Editing an antibody Fv against bacterial bis(5'-nucleosyl)-tetraphosphatase (asymmetrical)

Target enzyme: MNKEFSAGAVIFKREGDKILFLVIYSKRNNIWSFPKGHLERGETEKQAALREIKEEVGLDNLQFVEGFIEKIRYDTVSKRLPFQGERIEKYVTYFLCEIKFQDIIVDGREIADYKFLPLDKAEQMIKFRNLTILLRRAYDFLQGM

Starting Fv: VH: QVQLQESGPGLVKPSETLSLTCTVSGFFISSYFWHWVRQAPGKGLEWLGVIDSRGITLYNTPFTSRLTISVDTSKNQFSLKLSSVTAADTAVYYCAREYNHVIDHWGQGTLVTVSS VL: EIVLTQSPDFQSVTPKEKVTITCRASQSVFDELHWYQQKPDQSPKLLIKHASELVSGIPSRFSGSGSGTDFTLTINSLEAEDAATYYCQQAIYSPSTFGQGTKLEIK

The two are predicted to dock like this:
């Protein structure tokens, strides 16, 4: 089975004592999720995550939280060349990134909307089970800092 | 060979806590997703919840206030506790393994009857 | 929550007949729809994964098709041992859900 590799991040900001997570609406999948995209030739996972975050939500001043790297693997039908229409193994690496105050600018083509939400509200929006688990891991990690 | 075996009391009194353990052999519990599913007599399958390898749980909405799923990696076991049971909780309870969004192994099931 | 609706609820069938069971999802589950067989007093058994992948050891008379919201399980030449209840299932979304079941009985 062919493999595809992507990278992205759980992005949060602090407002006082509250942690707010960025959730984005993917037109391709018709779901709320986190920013991610395919690795390009010669990129590290962090480089791909930064590039995709900038492309999808216009953020370029991100601070990586040291020690948080979560990998998700699943089978799916590819939506990209060269394997479009084939079942593939997909590997997504998620980092945890803090932003300070910065405006979100969605690309409008692949990403239609965004919200900053506390954990309980973000969990209500995130429907894919693997992403709900990722969100809880991110929250637990931040609480243990 | 992968095997899952449910264990626990077959009879529980109303208002008490139903407690079951699933013992896993043939692979490490720390590698997969682990489900509890039940089936009331003559009825269909009802998903209760799942626990991942690091202890994160997701529960079916009606059970969020009563259900606890936990894992004990040292014993290669995971467990279910369902509090405040009624006759409606009488069912066969299955533990199950998931790999890649597919439940590919089931325990034999154990009947738990809630009766005074 | 993703509702999976099976049809029919019950079917009385003759050996050697072709049997078709459908499962309709309330929203797309892509190809992440799985089929289980449950014989009386037994645990469910996985037949088909990812809509159309036949599980090793399952007879080739079983097949699955579909994607998105509409899925079909087919038994091309029914055997007496196929009398059972059949369930579809998804776990890509939380909560995981099962169809209500389709019971096949032999005439």
């Amino acid at each position: 089975m062919n493999k595809e590799f992507s990278a992205g991040a759980v992005i949060f900001k602090r407002e006082g004592d509250k942690i707010l997570f960025l959730v984005i609406y993917s037109k391709r999948n018709n779901i709320w999720s986190f920013p991610k995209g395919h690795l390009e030739r010669g990129e590290t996972e962090k480089q791909a995550a930064l590039r995709e975050i900038k492309e999808e939500v216009g953020l370029d001043n991100l601070q990586f939280v040291e020690g948080f790297i979560e990998k998700i693997r699943y089978d799916t039908v590819s939506k990209r060349l060269p394997f479009q229409g084939e079942r593939i193994e997909k590997y997504v690496t998620y980092f945890l990134c803090e932003i300070k105050f910065q405006d979100i600018i969605v690309d409008g083509r692949e990403i239609a909307d965004y919200k900053f939400l506390p954990l309980d509200k973000a969990e209500q929006m995130i429907k894919f089970r693997n992403l709900t688990i990722l969100l809880r891991r991110a929250y637990d990690f931040l609480q243990g800092m | 060979q992968v095997q899952l075996q449910e264990s626990g009391p077959g009879l529980v009194k109303p208002s008490e806590t139903l407690s079951l353990t699933c013992t896993v052999s043939g692979f490490f519990i720390s590698s997969y997703f682990w489900h509890w599913v039940r089936q009331a007599p003559g009825k269909g399958l009802e998903w209760l919840g799942v626990i991942d390898s690091r202890g994160i749980t997701l529960y079916n909405t009606p059970f969020t206030s009563r259900l606890t799923i936990s894992v004990d990696t040292s014993k290669n076991q995971f467990s279910l506790k369902l509090s405040s049971v009624t006759a409606a909780d009488t069912a066969v309870y299955y533990c199950a393994r998931e790999y890649n969004h597919v439940i590919d192994h089931w325990g034999q099931g154990t009947l738990v009857t809630v009766s005074s | 929550e993703i509702v999976l609706t099976q049809s029919p609820d019950f079917q009385s069938v003759t050996p050697k007949e072709k049997v078709t069971i459908t499962c309709r999802a309330s929203q797309s589950v892509f190809d992440e729809l799985h089929w289980y067989q449950q014989k009386p007093d037994q645990s469910p058994k996985l037949l088909i994964k990812h809509a159309s992948e036949l599980v090793s050891g399952i007879p080739s008379r079983f097949s699955g098709s579909g994607s998105g919201t509409d899925f079909t399980l087919t038994i091309n030449s029914l055997e007496a041992e196929d009398a059972a209840t059949y369930y579809c299932q998804q776990a890509i979304y939380s909560p995981s859900t099962f169809g209500q079941g389709t019971k096949l009985e032999i005439k």

The site spanned a helical face (Arg129, Asn130, Ile133, Arg136, Arg137), the adjoining loop (Lys127, Phe128) and strand residues including Glu70, Arg73, Tyr74, Asp75 and Arg87. H: and L: mark the binder's heavy and light chains, numbered sequentially rather than by an antibody scheme; unprefixed residues are the target's.

All structures and outcomes here were computed, and none came from an assay. Each mutant was built on and compared with the template, the best design so far.

1. H:Y99D replaced a CDR-H3 tyrosine that lay against Arg73 and hydrogen-bonded to it. My read on the prediction: probably a gain in affinity, and this became the template. The aspartate formed a salt bridge with Arg73. Charge pairing may have helped, as may simply shedding the bulky ring.

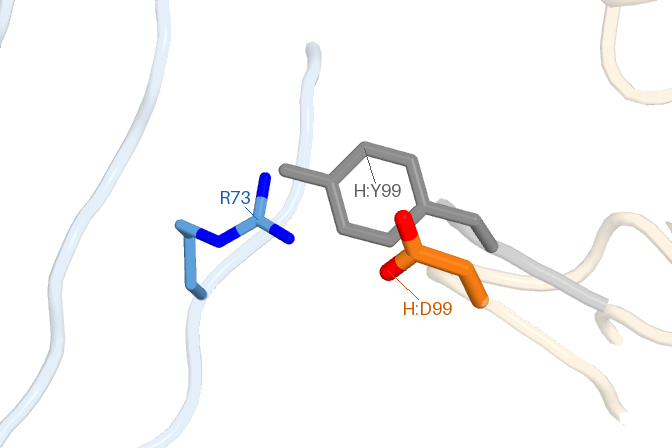
H:Y99D beside Arg73, with the old side chain gray, the new one orange and target residues blue. Only one of the repeated predictions is pictured each time, with dashes for its possible hydrogen bonds; the text goes by what most predictions agree on, which may be fewer bonds.

2. H:S31G and L:E32Q changed two CDR1 residues with no stable target contact in the template. The pair was predicted to favor binding and was carried forward. H:Gly31 stayed uninvolved, while L:Gln32 hydrogen-bonded to the Asp75 backbone. A neutral amide plausibly suited that acidic neighbor better, though neither edit was tested alone.

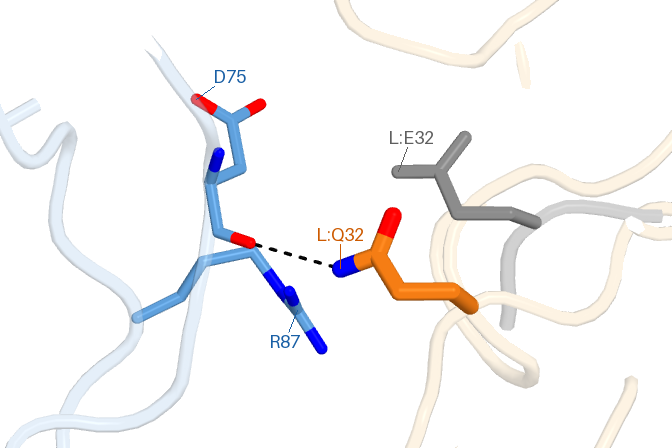
L:E32Q with Asp75 and Arg87.

3. H:D99E, L:E53M and L:I92Y altered the salt-bridge partners of Arg73 and Arg87, plus an isoleucine resting on Phe128. The binder's modelled hold was weaker. H:Glu99 kept its bridge, L:Met53 only packed against Arg87, and L:Tyr92 stayed on Phe128. L:Phe30 lost Phe128, perhaps crowded out by the new ring.

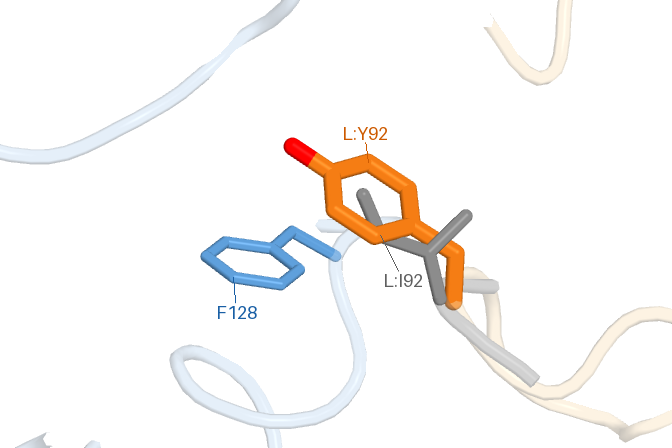
L:I92Y with Phe128.

4. H:D52W replaced the CDR-H2 aspartate paired with Arg137. Predicted binding went far down against the template. Tryptophan lay against Ile133 and Arg137, but its bulk was probably a poor trade for an acid where H:Arg54 and Arg137 brought positive charges together.

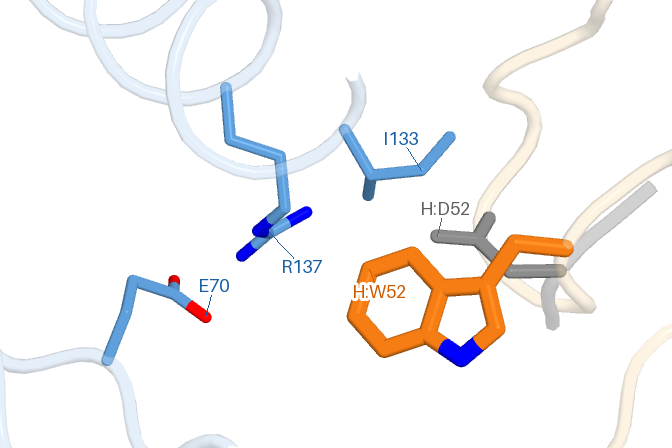
H:D52W with Glu70, Ile133 and Arg137.

5. H:H101F, L:I92W and L:Y93E changed a histidine hydrogen-bonded to Asn130 and two CDR-L3 residues touching Phe128. This sequence was predicted to bind more loosely. H:Phe101 contacted Tyr74, Arg129 and Asn130 without the hydrogen bond. L:Trp92 kept Phe128, but L:Glu93 and L:Phe30 did not, so thinner packing there may have contributed.

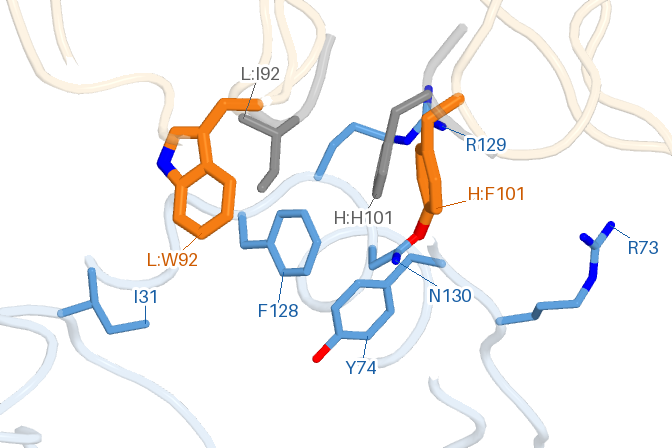
H:H101F and L:I92W with Tyr74, Phe128, Arg129 and Asn130.

6. H:H35D replaced a CDR-H1 histidine that only grazed Arg129. My read: probably no real difference in predicted affinity, so the template stayed. The aspartate also remained marginal, forming no salt bridge. Contacts elsewhere dropped away, including the H:His101 bond to Asn130, at no evident cost.

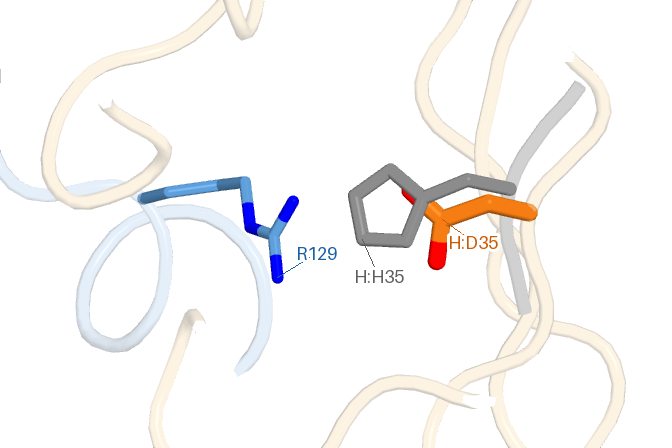
H:H35D with Arg129.

7. H:E98D, H:N100W and H:H101R changed CDR-H3 residues that bonded to Arg129, Asp75 and Asn130, respectively. The set was neutral for computed binding and was not kept. H:Asp98 preserved the Arg129 salt bridge, H:Trp100 lay on Ile72 and Arg73, and H:Arg101 on Tyr74 and Asn130. New packing may have offset the lost hydrogen bonds.

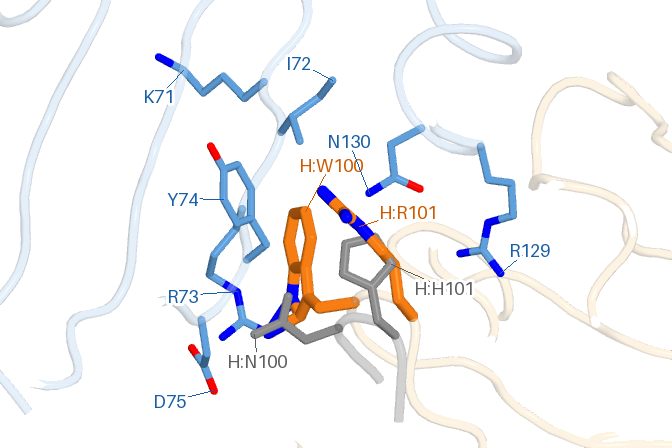
H:N100W and H:H101R with Ile72, Arg73, Tyr74, Asp75 and Asn130.

8. H:L58I and H:D99L changed a CDR-H2 leucine against Arg129 and Ile133, and the acid paired with Arg73. This mutant's predicted hold was weaker. H:Ile58 kept its partners and added Thr132, but H:Leu99 disengaged and H:Asn100 lost its Asp75 bond. Either those polar losses or isoleucine's different branching could have been responsible.

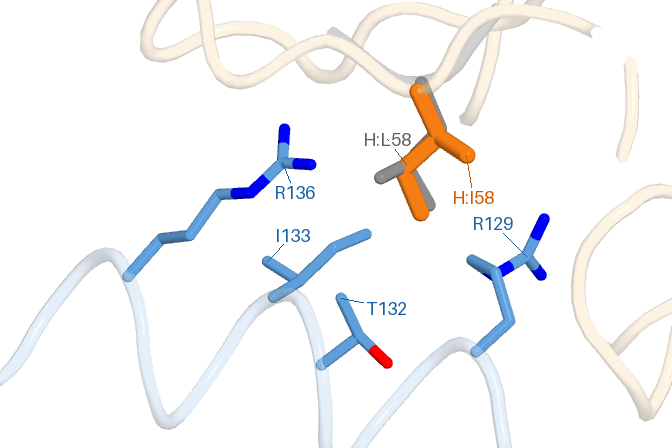
H:L58I with Arg129, Thr132, Ile133 and Arg136.

9. H:L58Y, H:H101T and L:I92W edited the contacts to Arg129 and Ile133, to Asn130, and to Phe128, respectively. Computed binding fell far below the template's. No reliable bound arrangement emerged, so contacts could not explain the drop.

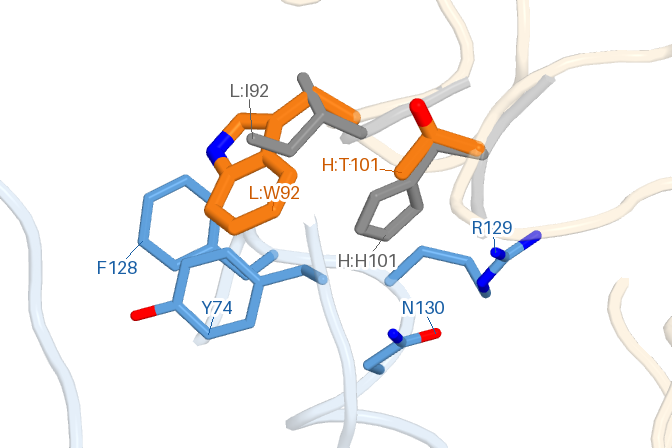
L:I92W and H:H101T overlaid on the template's pose, near Tyr74, Phe128, Arg129 and Asn130.

10. H:H101N, L:E53L and L:I92F replaced partners of Asn130, Arg87 and Phe128. The sequence bound about as tightly in the model and was not adopted. H:Asn101 preserved the hydrogen bond, L:Leu53 traded a salt bridge for packing, and L:Phe92 held Phe128 as L:Phe30 lost it. Those losses were apparently tolerable in this combination.

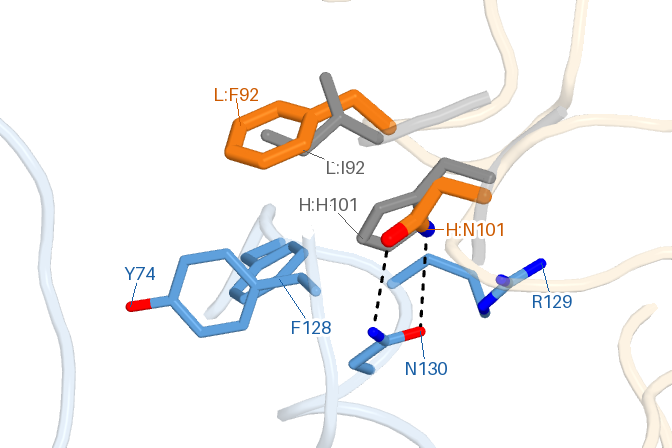
L:I92F and H:H101N with Tyr74, Phe128, Arg129 and Asn130.

11. H:F33Y, H:N100S and L:E53T changed a ring on Arg129 and Ile133, an asparagine contacting Arg73 through Asp75, and an acid paired with Arg87. My read: probably a gain in predicted affinity, and all three entered the template. H:Tyr33 covered Asn130 and Ile133, while L:Thr53 only brushed Arg87. H:Ser100 hydrogen-bonded to Arg73's backbone and side chain, and H:His101 gained Tyr74. The smaller serine may have seated CDR-H3 better, but the credit could not be divided.

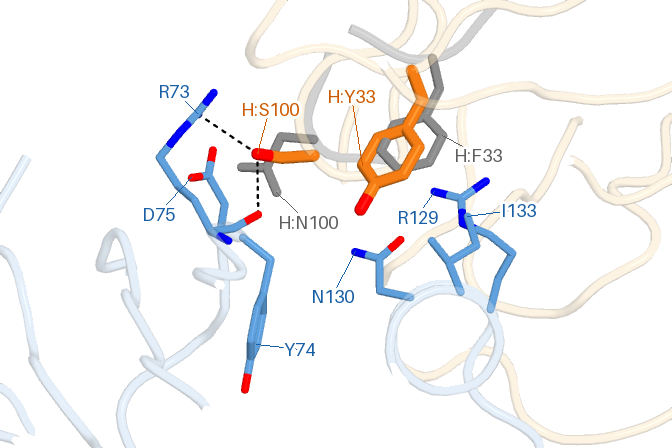
H:F33Y and H:N100S with Arg73, Tyr74, Asn130 and Ile133.

12. L:F30T, L:I92M and L:Y93Q changed the light-chain cluster around Phe128. The combination was unfavorable for predicted binding. Of these, only L:Met92 still reached Phe128, and L:Gln32 lost its Asp75 bond. Smaller polar side chains probably covered that hydrophobic ring less well than the aromatics had.

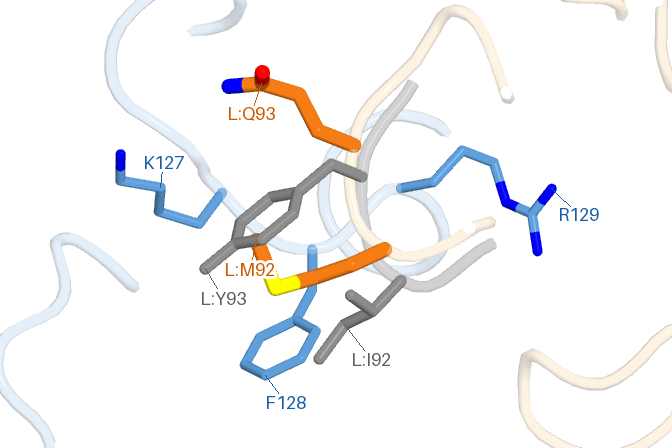
L:I92M and L:Y93Q with Lys127, Phe128 and Arg129.

13. H:S100Y, L:D31N and L:I92L replaced the serine bonded to Arg73, an acid paired with Arg87, and the isoleucine on Phe128. The modelled hold was much weaker. H:Tyr100 reached Arg73 and Glu89 but gave up the backbone bond, L:Asn31 lost the salt bridge, and L:Leu92 kept its contacts. Since bulk at H:100 had been tolerated in mutant 7, I suspected the lost charge, without proof.

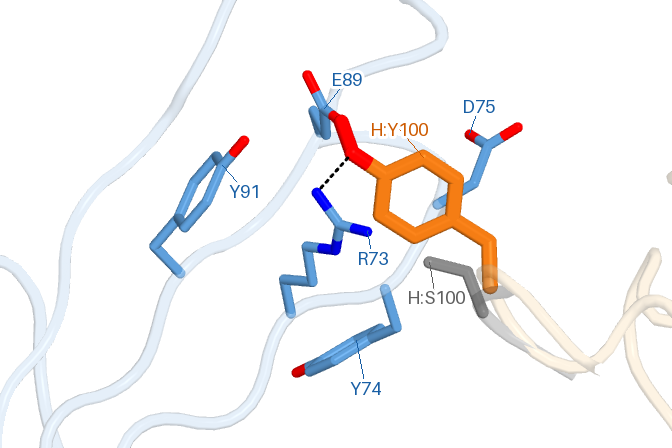
H:S100Y with Arg73, Tyr74, Asp75 and Glu89.

14. L:Q32H and L:T53Y changed the glutamine bonded to Asp75's backbone and a threonine at the fringe of Arg87. Predicted binding was down against the template. L:Tyr53 settled against Arg87, while L:His32 lost the hydrogen bond, possibly because its rigid ring could not match glutamine's reach.

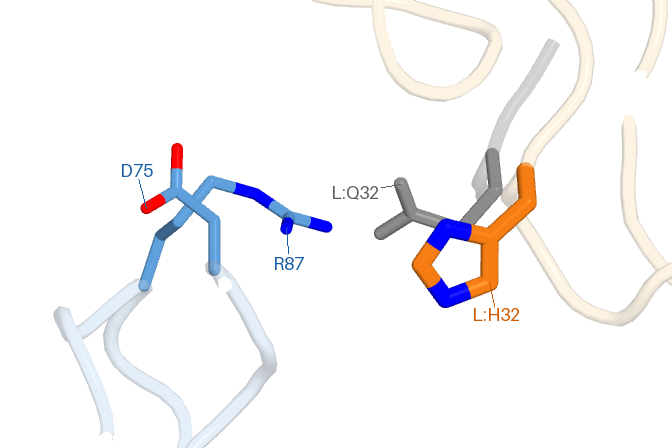
L:Q32H with Asp75 and Arg87.

15. H:D99L, now alone, replaced the acid bridging to Arg73. The sequence was predicted to bind with roughly unchanged tightness, and aspartate stayed. Leucine hardly met Arg73, and H:Ser100 lost a hydrogen bond to it. The bridge thus looked dispensable here, although mutant 8 had used a different template.

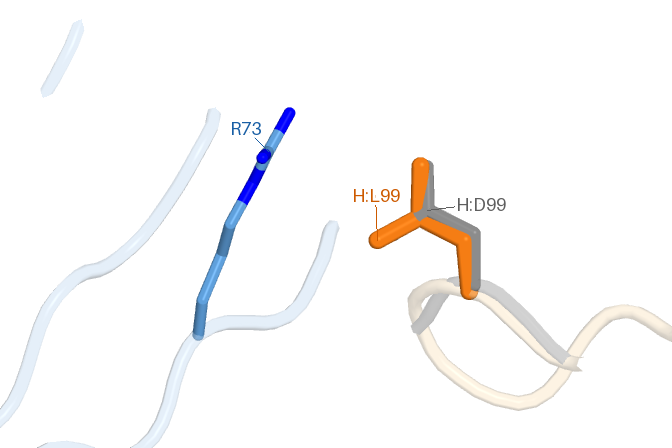
H:D99L with Arg73.

16. H:V50E and H:L58G changed a CDR-H2 valine skimming Arg129 and the leucine against Arg129 and Ile133. My read on the prediction: probably a large loss in affinity. H:Glu50 gained a salt bridge to Arg129, but H:Gly58 made no lasting contact. Lost hydrophobic packing, the cost of burying an acid, or both could have outweighed that bridge.

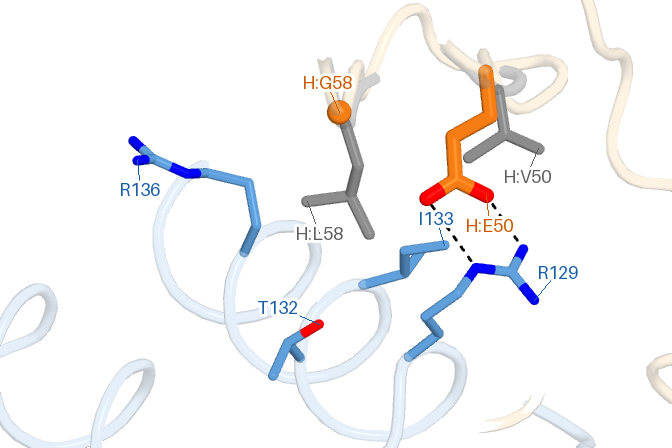
H:L58G and H:V50E with Arg129, Thr132, Ile133 and Arg136.

17. L:S94R replaced a small CDR-L3 residue lying against Arg129. It was strongly unfavorable for predicted binding. The mutant gave no trustworthy pose, so crowding and charge repulsion beside Arg129 remained only a plausible explanation.

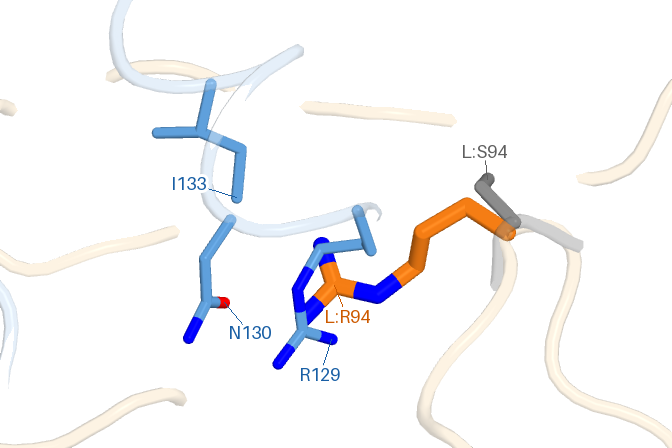
L:S94R overlaid on the template's pose, near Arg129, Asn130 and Ile133.

The best design was mutant 11: VH: QVQLQESGPGLVKPSETLSLTCTVSGFFISGYYWHWVRQAPGKGLEWLGVIDSRGITLYNTPFTSRLTISVDTSKNQFSLKLSSVTAADTAVYYCAREDSHVIDHWGQGTLVTVSS VL: EIVLTQSPDFQSVTPKEKVTITCRASQSVFDQLHWYQQKPDQSPKLLIKHASTLVSGIPSRFSGSGSGTDFTLTINSLEAEDAATYYCQQAIYSPSTFGQGTKLEIK

It carried H:S31G, H:F33Y, H:Y99D, H:N100S, L:E32Q and L:E53T, and was predicted to bind far better than the start, with a confidently modelled interface.

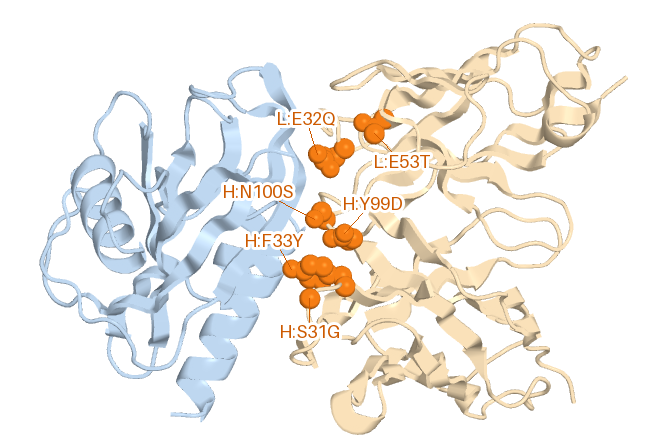
The final complex, with the target pale blue, the binder pale orange and side chains changed from the start as orange spheres.

On the helical face, the predictions favored hydrophobic cover for Ile133 from H:Tyr33, H:Ile56 and H:Leu58, an acid at H:98 for Arg129, and H:Arg54 reaching across to Glu70. Phe128 was best served by aromatics at L:30 and L:93 around L:Ile92, whose backbone also bonded to Arg129. Along the strands, they favored L:Asp31 opposite Arg87 and neutral hydrogen bonders at H:100 and L:32, with histidine or asparagine at H:101 for nearby Asn130.

Despite the site's many arginines, the salt bridges from H:99 and L:53 looked optional, and an added acid was no guarantee of improvement. The clearest things to avoid were tryptophan in place of H:Asp52 and arginine in place of L:Ser94. Changing H:Leu58, neutralizing L:Asp31 or stripping the aromatics around Phe128 also looked risky, though that evidence came only from combined edits.